# Nanobody variants against a bacterial thioredoxin-like protein

A glycine just beyond the end of a target helix, with no side chain to cover its backbone, lay against aromatic rings of the starting nanobody. The target was a bacterial thioredoxin-like fold domain-containing protein, and the site ran from that helix through the glycine's loop into a strand. Nothing was measured experimentally; all structures and binding effects were computational predictions.

Target sequence: MLSIKVLGPGCANCRKLEEVAREAVAATGVEAEIFKVTDMQQIIAYDVLKTPGLVINEKLVSSGRIPTPVSVAEWIRAAG

Starting nanobody (VHH): EVQLVESGGGLVQPGRSLTLSCAASGFISNIYYVGWYRQAPGKQRELVAAIRGGRLDYADSVKGRFTISRDNAKNSIYLQMNSLRPEDTALYYCAILLEIPTGEDYTILRFYWGQGTQVTVSS

Backbone model:
């Protein structure tokens, strides 16, 4: 099962990134769990300089932006 | 436990139609997303059609030819496939995506899959 983590304090951009992640999961059909990580010590551990951060299977794939669902789907398929 | 059973697949000639059915059983209170997926040999599983919150989504390759629908009273999901082409040949899966929030920090996106029904379009 794929692990997807959205890193950030729960702002509007973080919620938007969650929706992008859901769209990408649906598009790929890859089973996933989505975690909201708001604890700053955990966020810093991923070396994120700007939120929102996107982590797929413990690999930071995006930070400081909201990627397209197509890009996230490509990253999901590569991780699966 | 959720069980999904697909039916309606088969061997058909190009240009013909098929209707796939998916009967859901078990207890699911909040279905977030229901869809049909397909996987041809040597290819990735792809979304064909989905229903999310009243919105219908279709893959570009099937727009205008396939129609997804749901009958909540029968707990069933349908895929009407018209103008079938050889490239539509695949194992077709029904899927339900359940969104399970666990507090504020954790949401599980859990798929429940059927076993698949084969559609073969061949001259």
């Amino acid at each position: 099962m794929l692990s997807i983590k959205v890193l950030g304090p729960g702002c509007a951009n973080c919620r938007k990134l969650e929706e992008v992640a859901r769209e990408a999961v649906a598009a790929t059909g890859v089973e996933a769990e989505i975690f909201k990580v708001t604890d700053m010590q955990q966020i810093i551990a991923y070396d994120v300089l700007k939120t929102p951060g996107l982590v797929i299977n413990e690999k930071l794939v995006s930070s400081g932006r909201i990627p397209t669902p197509v890009s996230v789907a490509e990253w999901i398929r590569a991780a699966g | 436990e959720v069980q999904l059973v697909e039916s309606g697949g088969g061997l058909v000639q190009p240009g013909r139609s098929l209707t796939l059915s998916c009967a859901a059983s078990g207890f699911i209170s909040n279905i977030y997303y229901v869809g049909w997926y397909r996987q041809a040999p040597g290819k990735q599983r792809e979304l064909v059609a989905a229903i999310r919150g009243g919105r219908l989504d279709y893959a570009d390759s099937v727009k205008g030819r396939f129609t997804i629908s749901r009958d909540n009273a029968k707990n069933s999901i349908y895929l009407q496939m018209n103008s079938l082409r050889p490239e539509d040949t695949a194992l077709y899966y029904c899927a339900i995506l359940l969104e399970i929030p666990t507090g504020e920090d954790y949401t599980i996106l859990r798929f429940y899959w059927g076993q698949g029904t084969q559609v073969t379009v061949s001259s």

Residues were numbered sequentially along each chain, not by an antibody scheme. The binder's third complementarity-determining region (CDR3) paired through its backbone with target strand residues Ala32, Ile34 and Lys36. Each candidate was made from, and compared with, the incumbent, the best design up to that point.

## CDR3 along the target strand and loop

The L109F candidate was predicted to bind more weakly. Binder Leu109 had rested against target Arg22, Val25 and Ile34, between helix and strand, while its backbone bonded to Ala32. The mutant could not be placed reliably, so a poor fit for the larger ring was only an inference.

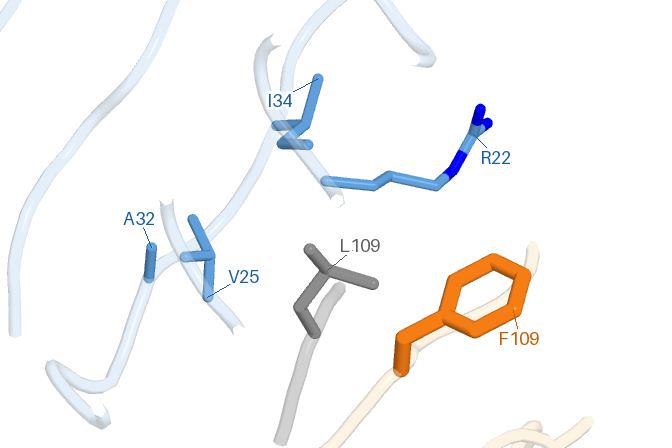
L109F, overlaid on the earlier pose near target Arg22, Val25, Ala32 and Ile34, with the old side chain gray, the new one orange and target residues blue. These views use one predicted model apiece and draw its polar contacts as dashes; the text follows the consensus of the predictions, so the two can differ.

F111Y also weakened predicted binding. Binder Phe111 had covered target Val25 and loop residues Gly29, Val30 and Glu31. An added hydroxyl may have been costly to bury there, although the candidate's pose was too uncertain to show this.

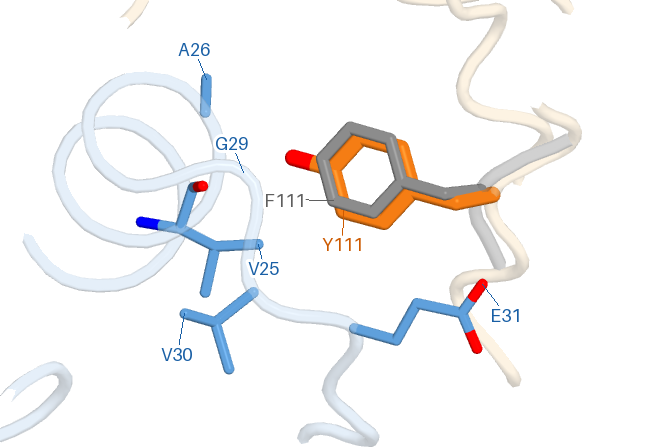
F111Y, overlaid on the earlier pose beside target Val25, Gly29, Val30 and Glu31.

With D105E and Y106F together, the nanobody was predicted to bind more weakly. Binder Asp105 had paired backbones with target Lys36, while Tyr106 hydrogen-bonded to target Glu33 and lay against Phe35. Phenylalanine lacks the hydroxyl for such a bond, but no dependable pose emerged and neither mutation could be singled out.

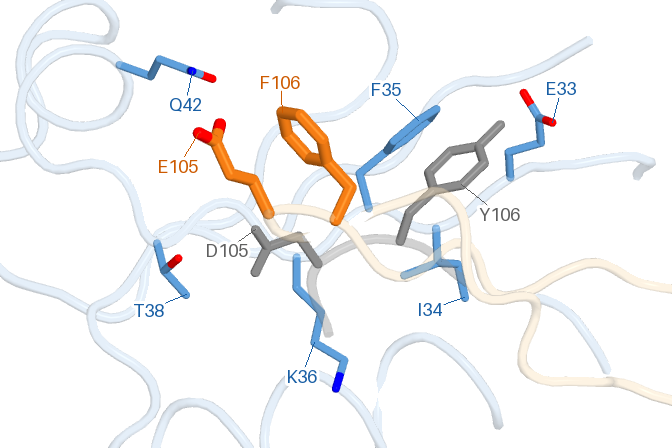
D105E and Y106F near target Glu33, Ile34, Phe35 and Lys36.

## The CDR3 turn and the helix-facing surface

The T102I candidate was predicted to bind far more tightly and became the incumbent. Neither threonine nor isoleucine at this CDR3 position touched the target consistently, so contacts did not explain the gain. An effect on the loop's own conformation was one possibility.

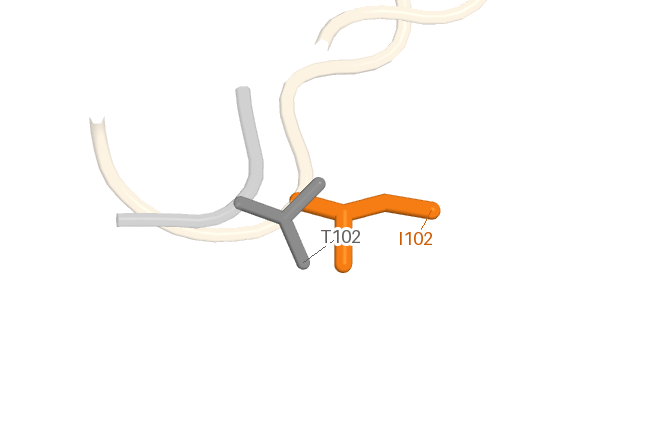
T102I, with no target residue close enough to be drawn.

Combining Y33K with L109W gave weaker predicted binding. In CDR1, Tyr33 had leaned on target Ala26, whereas lysine found no lasting partner. The binder adopted a different pose, in which Trp109 hydrogen-bonded to target Glu18 and still met Arg22 and Ile34, but left Val25 and moved its backbone bond from Ala32 to Ile34. The indole may have been too large for the original arrangement, though its effect was not isolated.

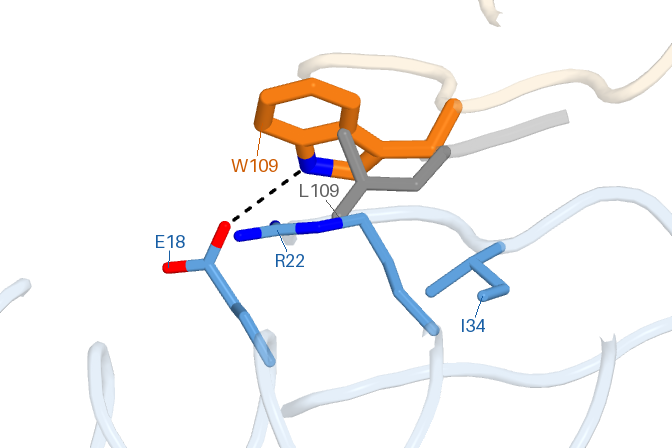
L109W near target Glu18, Arg22 and Ile34, with the old binder overlaid on the new pose.

A candidate carrying Y33G and D57T was predicted to bind more tightly, and both mutations were carried forward. Binder Gly33 gave up the contact with target Ala26, and position 57 in CDR2 had no regular target contact before or after. Binder Tyr32 also parted from target Arg22, and binder Gln44 from target Arg77. These losses did not explain the improvement, which could not be assigned to either mutation.

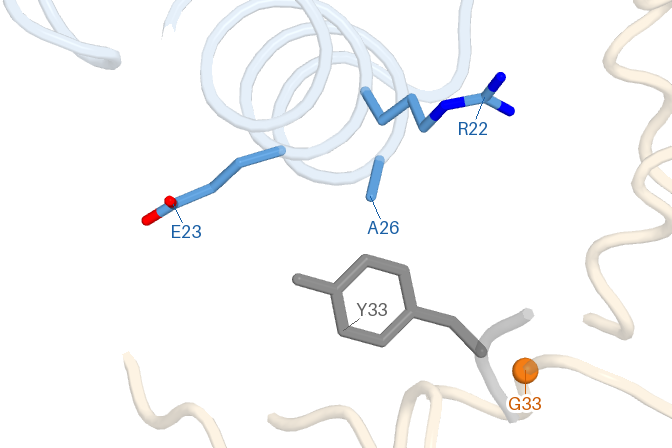
Y33G beside target Arg22, Glu23 and Ala26.

L97Y with Y106G was predicted to bind more weakly. At the base of CDR3, Tyr97 settled against target Ala26, which leucine had only grazed. Binder Gly106, however, lost the hydrogen bond to target Glu33 and the ring's packing on Glu33 and Phe35, and binder Asp105 no longer lay against target Lys36. Uncovering the strand was a plausible cost, but either mutation could have contributed.

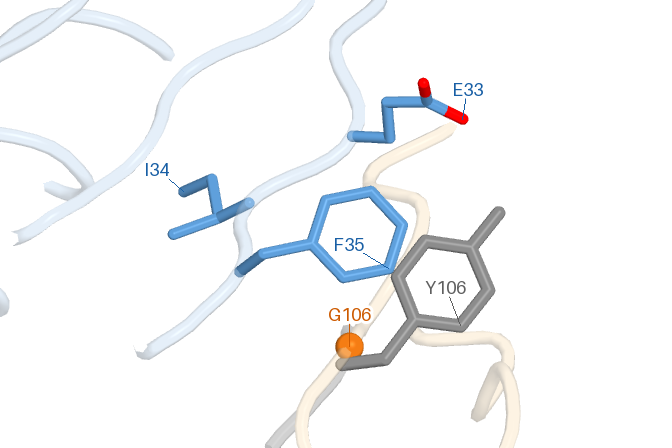
Y106G beside target Glu33, Ile34 and Phe35.

Predicted binding was far weaker with L97P. Only a glancing contact with target Ala26 disappeared, seemingly too little to account for the result. Proline lacks an amide hydrogen and restricts the backbone, so it may have distorted the binder strand leading into CDR3.

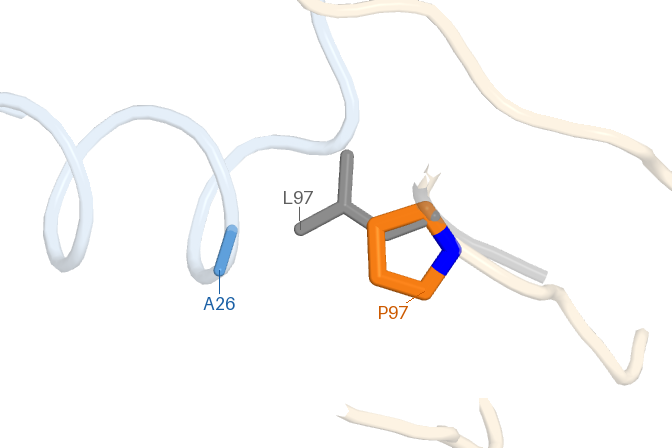
L97P beside target Ala26.

The double mutant R52Q and T107W was predicted to bind far more weakly. In CDR2, Arg52 had formed a salt bridge with target Glu19, whereas neutral glutamine merely brushed Ala26. Binder Trp107 kept the backbone bond to target Ile34 and spread over Glu18, Arg22, Ile34 and Lys36, but lost threonine's hydrogen bond to Arg22. Broader packing apparently failed to replace the polar interactions, although the mutations were not tested separately.

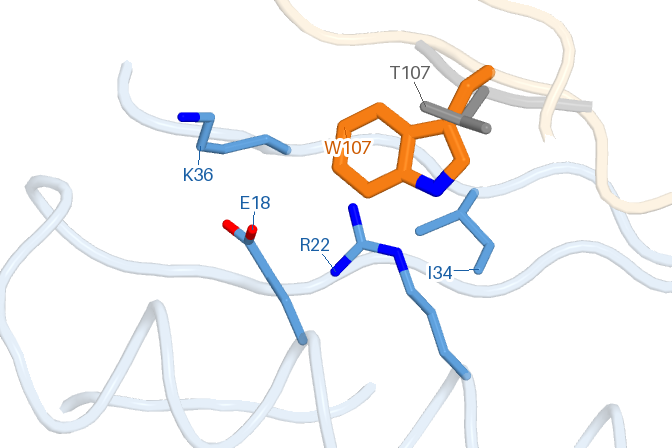
T107W among target Glu18, Arg22, Ile34 and Lys36.

G103T tightened predicted binding and was retained in the new incumbent. This CDR3 position had no persistent target contact in either form, but binder Tyr32 and Leu109 regained their packing against target Arg22. Replacing a flexible glycine may have steadied the loop and helped indirectly.

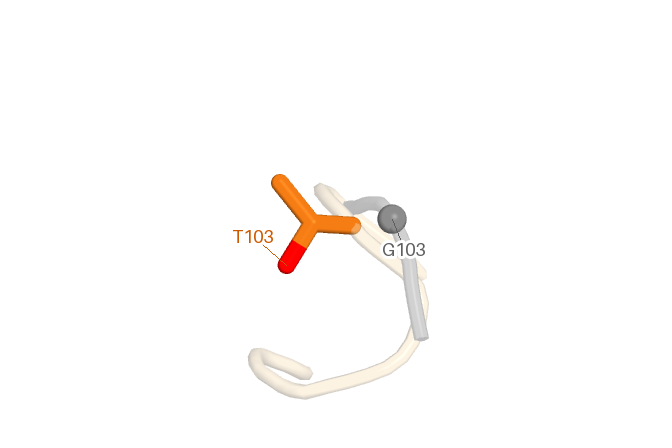
G103T, with no target residue within drawing range.

## The helix end and glycine loop

The F111R candidate was predicted to bind far more weakly. Binder Arg111 hydrogen-bonded to the backbone of target Gly29 and Val30, but gave up the ring's packing on Val25, Val30 and Glu31. Framework residues Tyr37 and Leu47 lost their respective contacts with target Ala26 and Ala27, and binder Arg52 switched from target Glu19 to Glu23. The new polar bonds seemed a poor exchange for a flat, nonpolar cover.

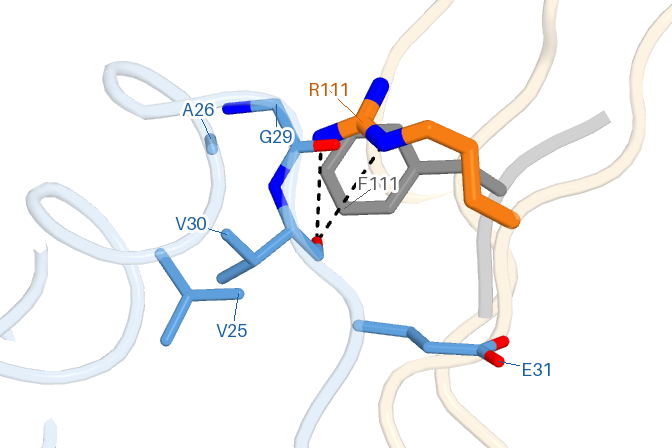
F111R beside target Val25, Ala26, Gly29, Val30 and Glu31.

L97W led to weaker predicted binding. Tryptophan met target Ala26 as leucine did in this incumbent, while binder Tyr32 and Leu109 came away from target Arg22. The extra bulk reached no new partner and may have displaced its neighbors.

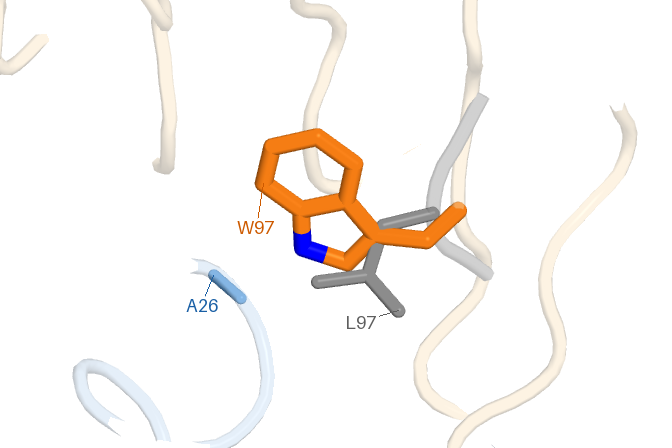
L97W beside target Ala26.

F111Y, now made in the updated incumbent, was again predicted to bind more weakly. Binder Tyr111 still covered the target loop, but exchanged packing on target Val25 for a hydrogen bond to its backbone. The salt bridge between binder Arg52 and target Glu19 was also lost. As with arginine, the new bond apparently did not repay the burial of a polar group.

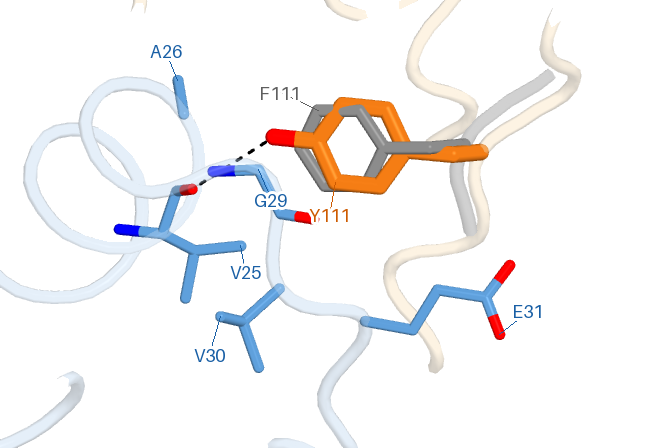
F111Y against target Val25, Gly29, Val30 and Glu31.

## Across the strand and helix

I108M left predicted binding about the same, and the incumbent was kept. Both side chains lay against target Met1, suggesting some latitude in the shape of this nonpolar contact. A new salt bridge from binder Arg110 to target Glu31 brought no evident net benefit.

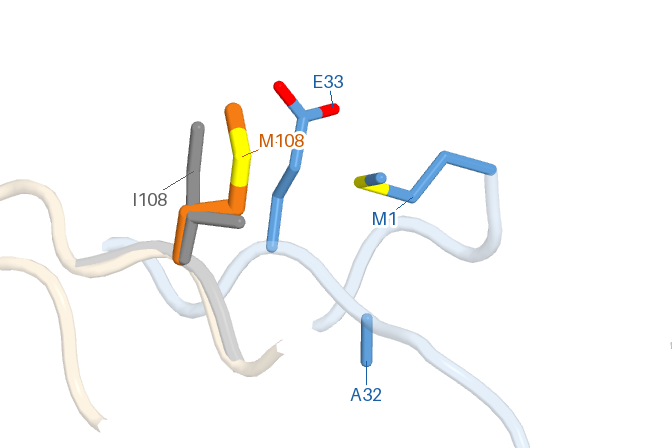
I108M near target Met1, Ala32 and Glu33.

The L97M candidate was predicted to bind about as tightly as the incumbent and was not adopted. Methionine only skimmed target Ala26, where leucine had made fuller contact. A flexible side chain of similar size therefore seemed acceptable even with a looser fit.

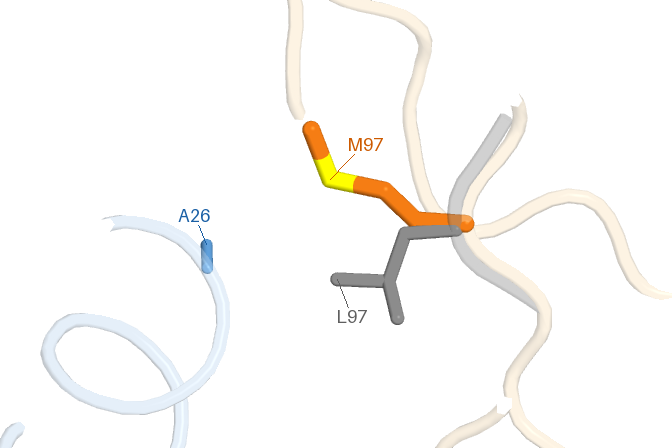
L97M beside target Ala26.

With L109E, predicted binding became far weaker. Binder Glu109 formed salt bridges with target Arg22 and Lys36, abandoning leucine's packing on Val25 and Ile34. The pose shifted along the strand: its backbone now paired with target Ile34 instead of Ala32, and binder Asp105 paired with target Thr38. Framework Tyr37 also lost its hydrogen bond to target Ala26. The carboxylate probably suited the nonpolar patch poorly and drew CDR3 out of register.

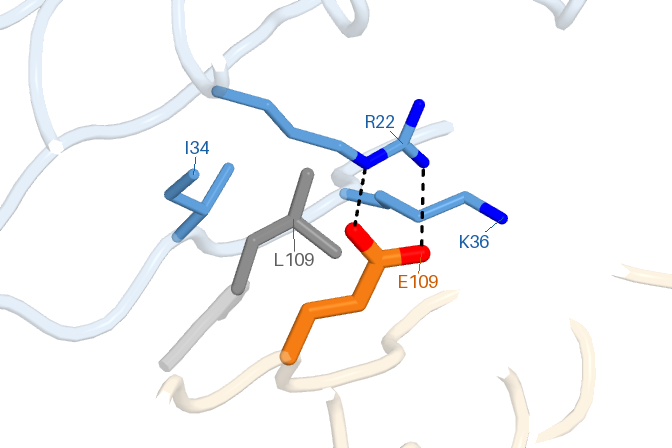
L109E near target Arg22, Ile34 and Lys36, with the old binder overlaid on the new pose.

L97F combined with Y106F was predicted to bind more weakly. Binder Phe97 still met target Ala26, and binder Phe106 still covered target Glu33 and Phe35, but without the hydrogen bond to Glu33. Binder Tyr32 and Ile108 lost touch with target Arg22 and Met1, respectively. Added bulk, the missing hydroxyl or both could have been responsible.

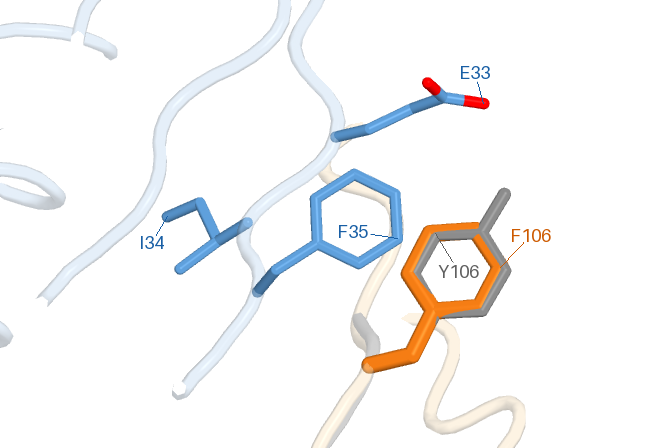
Y106F beside target Glu33, Ile34 and Phe35.

## The whole interface

The best design carried Y33G, D57T, T102I and G103T. It was predicted to bind far more tightly than the start, with a confidently modelled interface, although none of the substituted residues held a steady contact with the target.

Final sequence: EVQLVESGGGLVQPGRSLTLSCAASGFISNIYGVGWYRQAPGKQRELVAAIRGGRLTYADSVKGRFTISRDNAKNSIYLQMNSLRPEDTALYYCAILLEIPITEDYTILRFYWGQGTQVTVSS

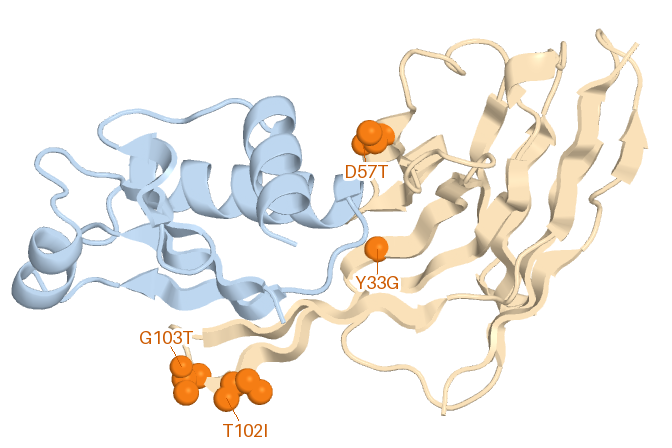
The final complex, with the target pale blue, the binder pale orange and side chains that differ from the start as orange spheres.

The predictions favored a CDR3 whose backbone at positions 105, 107 and 109 paired with target Lys36, Ile34 and Ala32. Among binder side chains, they favored leucine at 109 between helix and strand, phenylalanine at 111 over the glycine loop and, on evidence from double mutants only, tyrosine at 106. Medium-sized nonpolar residues suited positions 97 and 108. Along the helix, the best model matched binder Arg52 and Arg55 with target Glu19 and binder Glu99 with target Arg22, while framework Tyr37, Leu47 and Trp113 enclosed the helix end.

The predictions disfavored charge or aromatic bulk at binder position 109, polar groups at 111, and proline or large rings at 97. Extra hydrogen bonds and salt bridges did not compensate for lost nonpolar packing at 109 or 111. The favored design preserved that core and placed isoleucine at 102 and threonine at 103, where they may have shaped the loop that presented it.